A phenylalanine on one strand of the target, the PrcB C-terminal domain from Myroides, is the landmark of this site, where two loops of a nanobody meet. The structures are models, and every change in binding described here is computed rather than measured.

Target: MKKNIWMLAALMIMLGSCNTANSTKTEVKENIELADNTVSEDVPYIEAKGFFVLNTVKNEKVESLRITSQDHFDKFFGVARTMGKEGEPTTIDFKKSFVLALIGQPTEKETSFKIEKLNTQGDNLELIYSIKQEQEDRSYTIHPCLILVIDKKHEKDVRFLPQ

Starting nanobody: QVQLVESGGGSVQAGGSLRLSCAASGSTFGIEAMGWFRQAPGKEREGVAALVGRPPQPYYANSVKGRFTVSLDNAKNTVYLQMNSLKPEDTALYYCAAGREATPPGMEPKDYDYWGQGTQVTVSA

Folding the sequences together gives this model.
């Protein structure tokens, strides 16, 4: 789409108090125009079901993980199986996919993670999420988590952004 | 179609121990959780201990952690609840439960499909 760039270049400004023609103005305007490089694209994902955090995991704060192998995944998560199709654990093929995971602290309060957005931002993926926590304490502890399965073609460094 | 039979209940002095057993028979294919629940008079049925998922993970109510241990003997299709340092507040009718799907920690009665008839545990001061 060179035509759009050329039109922007044609709008070079002579606002400087100096006699510089266009080149530095072009660089300044290109930097200003590059400030619009906040283009982000949504990244498809599957929220995995049928897994739980193993009792061997000890975290005192939210853990944020990028997982690229079954061996790494198995250090954190076990499988909750069911008789029905809808209860079967999500299939994760680490040859084609990777995982982004959030593990909350053990808590007596009903707690869940909600995905607000997964998108690209420059050289990074950004995972924007929120935590919903009920006030009432239960008589037992839960270990909340969220597991996202993402096509390997989208694998990048990841920023985990709580809201 | 699973049948669950509890045994091992009885009376004991505070500080004592009991071991409950839950024998499962019938078609146990697809059982993913085994749990122990209790109900004292005038109270709701509450989760005590459970084995959930693959690999099986033990879970406990906060009030029994460190005192009770749940275990499984696959060869006998039997789940045990070892109850140590018993207190009068542990007095209740204890139920075994089995579920085809269990969401950890497996402490909610609605997570279970099959129930035993219960065995009484009485702890005197």

Numbering runs sequentially along each chain, not by an antibody scheme. The binder's CDR2 lies along the target's F52, L54 and N55, while CDR3 reaches F52, the A80 to M83 loop, and Y140. Each round modifies the best design so far, the parent.

## Round 1: P55T

The binder's P55, in CDR2, rests against the target's L54. Should P55T be made, predicted recognition of the target deteriorates sharply. The variant cannot be placed reliably, so its contacts are unknown. Threonine is more polar and frees the backbone, so the loop may lose both shape and a hydrophobic contact.

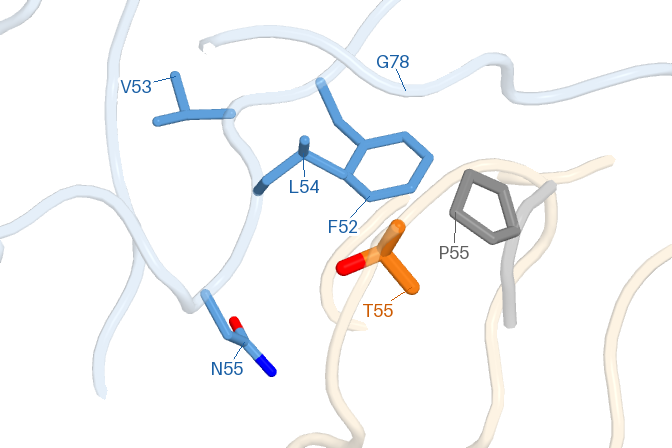
P55T laid onto the parent's pose near target F52, L54 and N55, with the old side chain gray, the new one orange and target residues blue. Dashes in these pictures mark polar contacts in a single prediction; the text follows the consensus of the predictions, so the two can differ.

## Round 2: R54G/E101S

The binder's R54 pairs its backbone with the target's V79, close to the like-charged R81, and E101 in CDR3 leans on target T82. The R54G/E101S form is predicted to perform far worse than the parent, with no dependable pose. Any relief of repulsion is apparently outweighed, though either swap could be responsible.

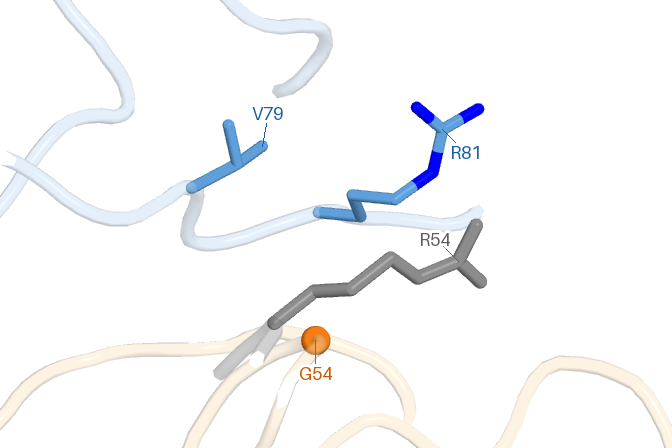
R54G laid onto the parent's pose beside target V79 and R81.

## Round 3: P55K

P55K puts a long, charged side chain where the binder's proline meets target L54. It is expected to lower affinity, and its placement is uncertain. Lysine, like threonine, lacks the ring that probably sets this turn.

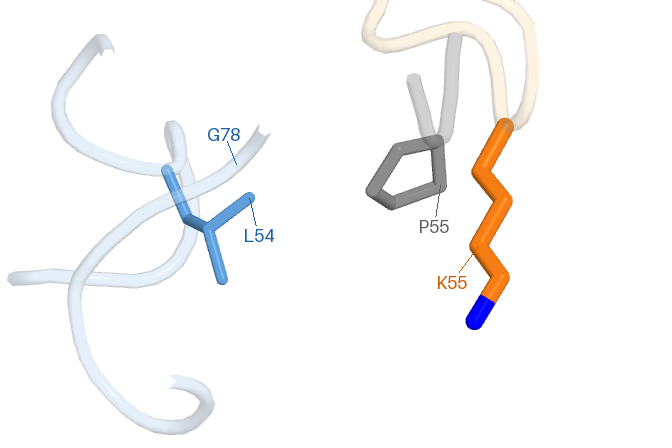
P55K near target L54 and G78.

## Round 4: Y59L/E108V

The binder's Y59, in CDR2, grazes target F52, V53 and N55, while its E108, in CDR3, lies against target Y140 and hydrogen-bonds to it. With Y59L/E108V, modelled recognition deteriorates greatly, and no convincing pose emerges. Valine cannot make a side-chain hydrogen bond, a plausible cost, but the leucine may matter too.

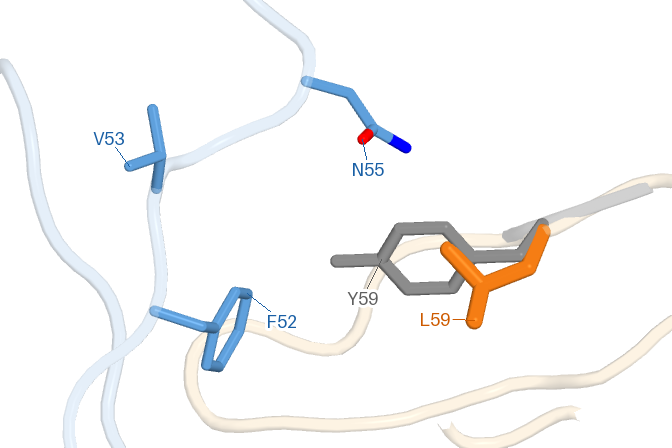
Y59L laid onto the parent's pose near target F52, V53 and N55.

## Round 5: P105I

In CDR3, the binder's P105 nestles against target Y140 and I142. The P105I form fares worse than the parent in the prediction and has no settled pose. Isoleucine is amply hydrophobic, which suggests that proline's compact shape or backbone restraint is what counts.

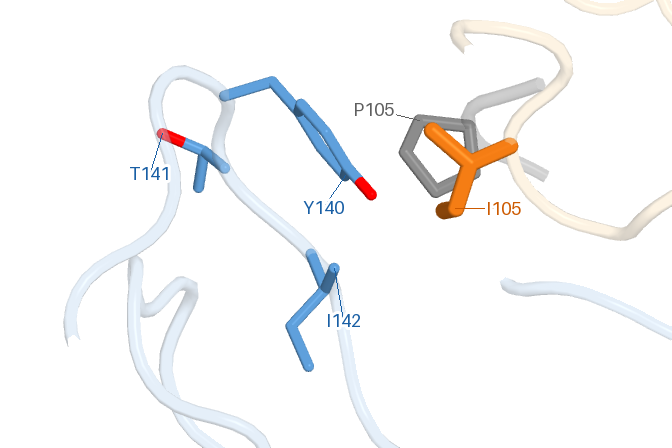
P105I beside target Y140, T141 and I142.

## Round 6: R54G

Here the binder's R54, the backbone partner of target V79, is swapped alone. R54G is expected to lower affinity, again without a trustworthy pose. Glycine can still make backbone hydrogen bonds, but may leave the loop too mobile to hold them. The loss is smaller than in round 2, hinting that E101S did additional harm.

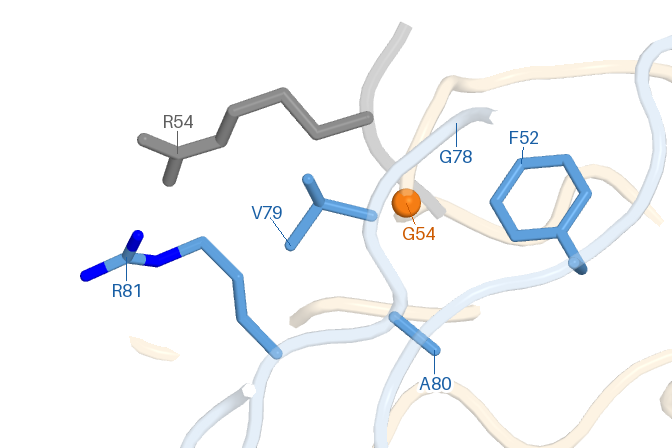
R54G laid onto the parent's pose near target V79, A80 and R81.

## Round 7: G53E

The binder's G53, in CDR2, only brushes target F52 and V79. Should it become glutamate, computed recognition falls steeply, and the binding mode is unresolved. There may be no room for a side chain, least of all a charged one between hydrophobic residues.

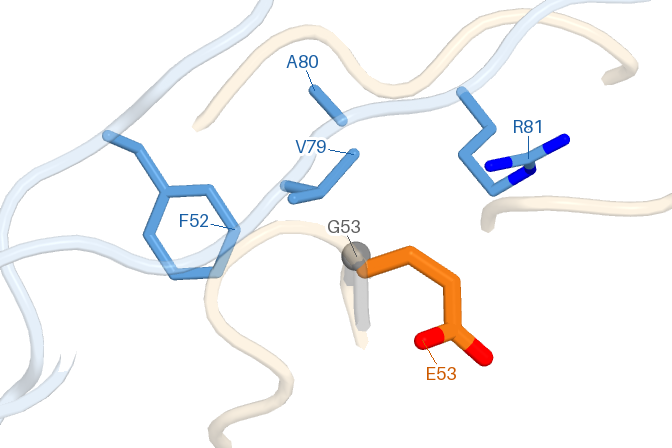
G53E laid onto the parent's pose near target F52, V79 and R81.

## Round 8: G53M

G53M offers target F52 and V79 a flexible, hydrophobic side chain in place of the same glycine. This form is predicted to perform far worse than the parent, and also lacks a reliable pose. Charge alone therefore seems an inadequate explanation; crowding, or a backbone conformation that favors glycine, fits both swaps.

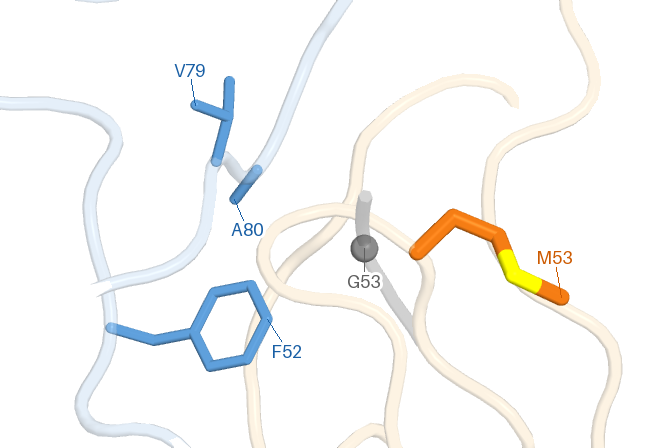
G53M laid onto the parent's pose near target F52, V79 and A80.

## Round 9: Q57N/P58R

In CDR2, the binder's Q57 lies across target F52, L54 and N55 and hydrogen-bonds to the N55 backbone, while P58 bonds to N55 through its own backbone. Q57N/P58R is expected to raise affinity, and becomes the parent.

N57 retains the glutamine's contacts and adds a hydrogen bond to the backbone of target V53. R58 keeps the backbone bond to N55, while the binder's E32 eases away from target R81. The shorter amide may fit the strand edge better, though the two swaps cannot be credited separately.

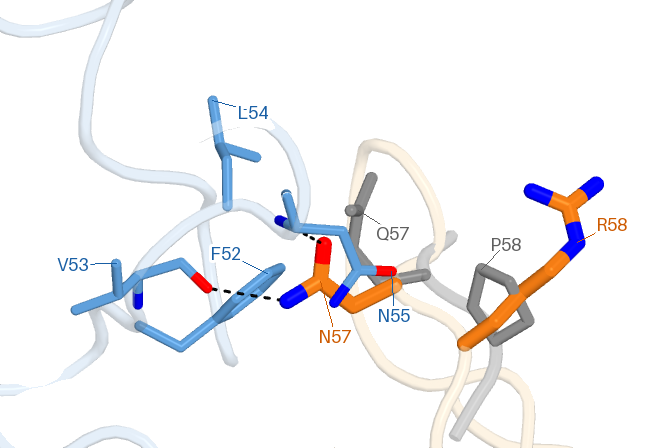
Q57N/P58R against target F52, V53, L54 and N55.

## Round 10: P55I/R58P

P55I replaces the binder's proline at target L54, and R58P restores proline where the backbone bonds to target N55. With both, predicted recognition deteriorates sharply and the pose becomes uncertain. Losing P55 is suspect, given the threonine and lysine results, but the reversion may contribute.

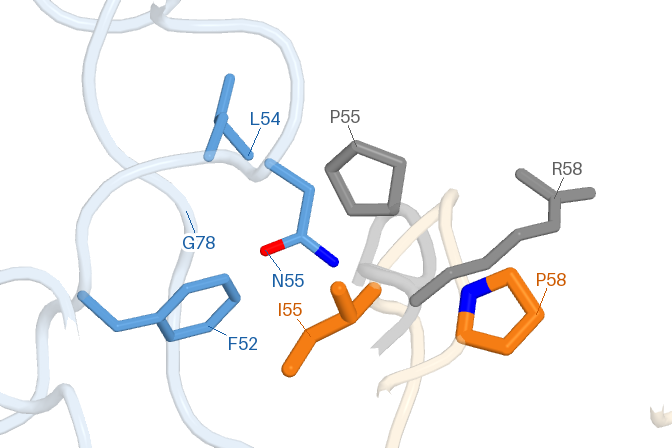
P55I/R58P near target F52, L54 and N55.

## Round 11: R58P/R100K

The same reversion beside target N55 now accompanies a swap at the binder's R100, a CDR3 residue that skims target R81. The R58P/R100K form is computed to do far worse than the parent, with no credible pose. Proline 58 was tolerated alongside Q57 and lysine preserves the charge, so the known contacts do not explain this.

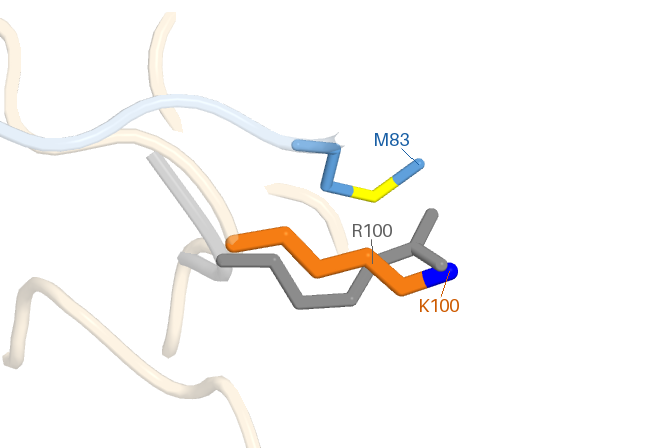
R100K near target M83.

## Round 12: E32Y

The parent's E32, in CDR1, makes only glancing contact with target R81. E32Y is expected to lower affinity. The tyrosine settles against target T82, but the binder's A102 loses its backbone hydrogen bond with R81. The new packing probably fails to repay that loss, and an acid near the arginine is gone too.

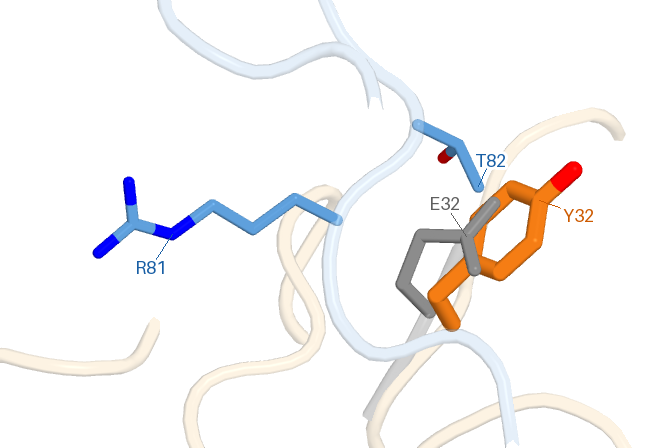
E32Y beside target R81 and T82.

## Round 13: Y59D

The binder's Y59 sits loosely by target F52, V53 and T141. Should Y59D be made, predicted recognition improves greatly, and this design becomes the parent.

D59 hydrogen-bonds to target N55, and the pose shifts. The binder's E32 now hydrogen-bonds to target T82 and its backbone, and E101 forms a salt bridge with target R81. In exchange, the binder's A102 and P104 leave target A80, and A102 loses its backbone bond with R81. A short hydrogen-bond acceptor seems to seat the nanobody better than the bulky ring did.

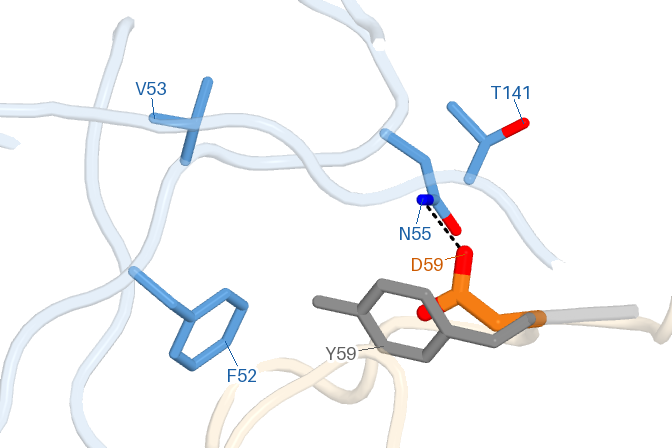
Y59D near target F52, V53, N55 and T141.

## Round 14: D59S

D59S shortens and neutralizes the binder residue that hydrogen-bonds to target N55. This form is predicted to perform far worse than the parent.

Serine finds no lasting partner, and the pose moves. The binder's E32 loses its bonds to target T82, and N62 leaves target Y140. New packing of binder E32, E101 and E108 on target R81, T82 and Y140, respectively, does not compensate. Aspartate's advantage thus appears to come from its carboxylate, beyond simply being smaller than tyrosine.

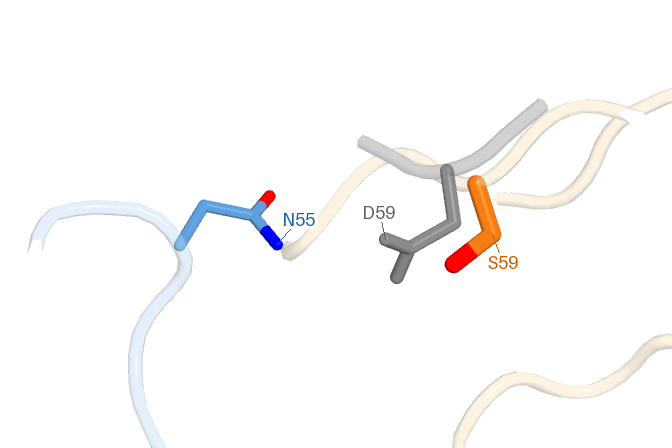
D59S beside target N55.

## Round 15: R58T/P105V

The binder's R58 bonds through its backbone to target N55, and P105 sits against target Y140 and I142. R58T/P105V is expected to lower affinity greatly, and yields no well-defined pose. Valine may share isoleucine's difficulty at 105, but the threonine's part is unknown.

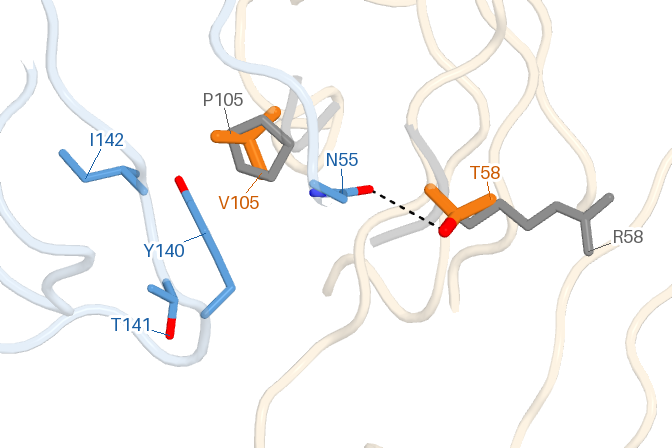
R58T/P105V near target N55, Y140 and I142.

## Round 16: G30F/R54Y

The binder's G30, in CDR1, lightly touches target M83, and R54 pairs its backbone with target V79. With G30F/R54Y, modelled recognition deteriorates sharply.

F30 makes no persistent contact, while Y54 keeps the backbone bond and leans on target R81. The pose shifts: the binder's E32 loses its bonds to target T82, and E101 trades its R81 salt bridge for packing on T82. Either ring might be disturbing this polar network.

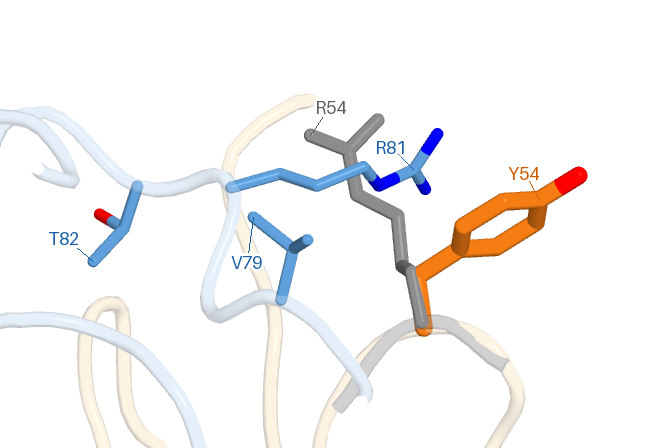
R54Y near target V79, R81 and T82.

## The best design

The best design comes from round 13 and carries Q57N/P58R/Y59D. It is predicted to bind far better than the starting nanobody, with a confidently modelled interface.

Final nanobody: QVQLVESGGGSVQAGGSLRLSCAASGSTFGIEAMGWFRQAPGKEREGVAALVGRPPNRDYANSVKGRFTVSLDNAKNTVYLQMNSLKPEDTALYYCAAGREATPPGMEPKDYDYWGQGTQVTVSA

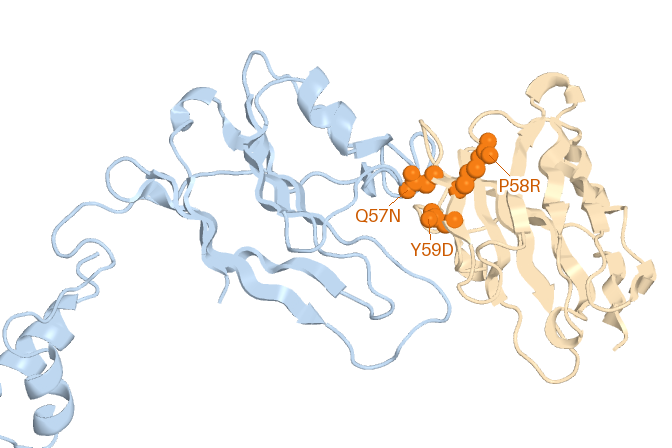
The whole final complex, with the target pale blue, the binder pale orange and side chains that differ from the start as orange spheres.

## What this target wants

Along the target's V53 to N55 stretch, the predictions favor short polar side chains: an amide at binder position 57 for the backbone, and aspartate at 59 for N55. Arginine at 58 accompanies them, although its own contribution was never isolated.

At the target's R81 and T82, they favor the binder's acidic E32 and E101, with R54 pairing its backbone to target V79. Binder prolines supply compact hydrophobic contacts: P55 on L54, P104 on F52, and P105 on Y140 and I142. The binder's E108 reaches target R138 and Y140, and its framework N62 bonds to target S139 and E108.

The predictions argue against a side chain at binder position 53, replacing P55 or P105, glycine at 54, tyrosine at 32 and serine at 59. Added aromatic packing is a poor trade in these models when it costs hydrogen bonds to the target's R81 and T82 loop.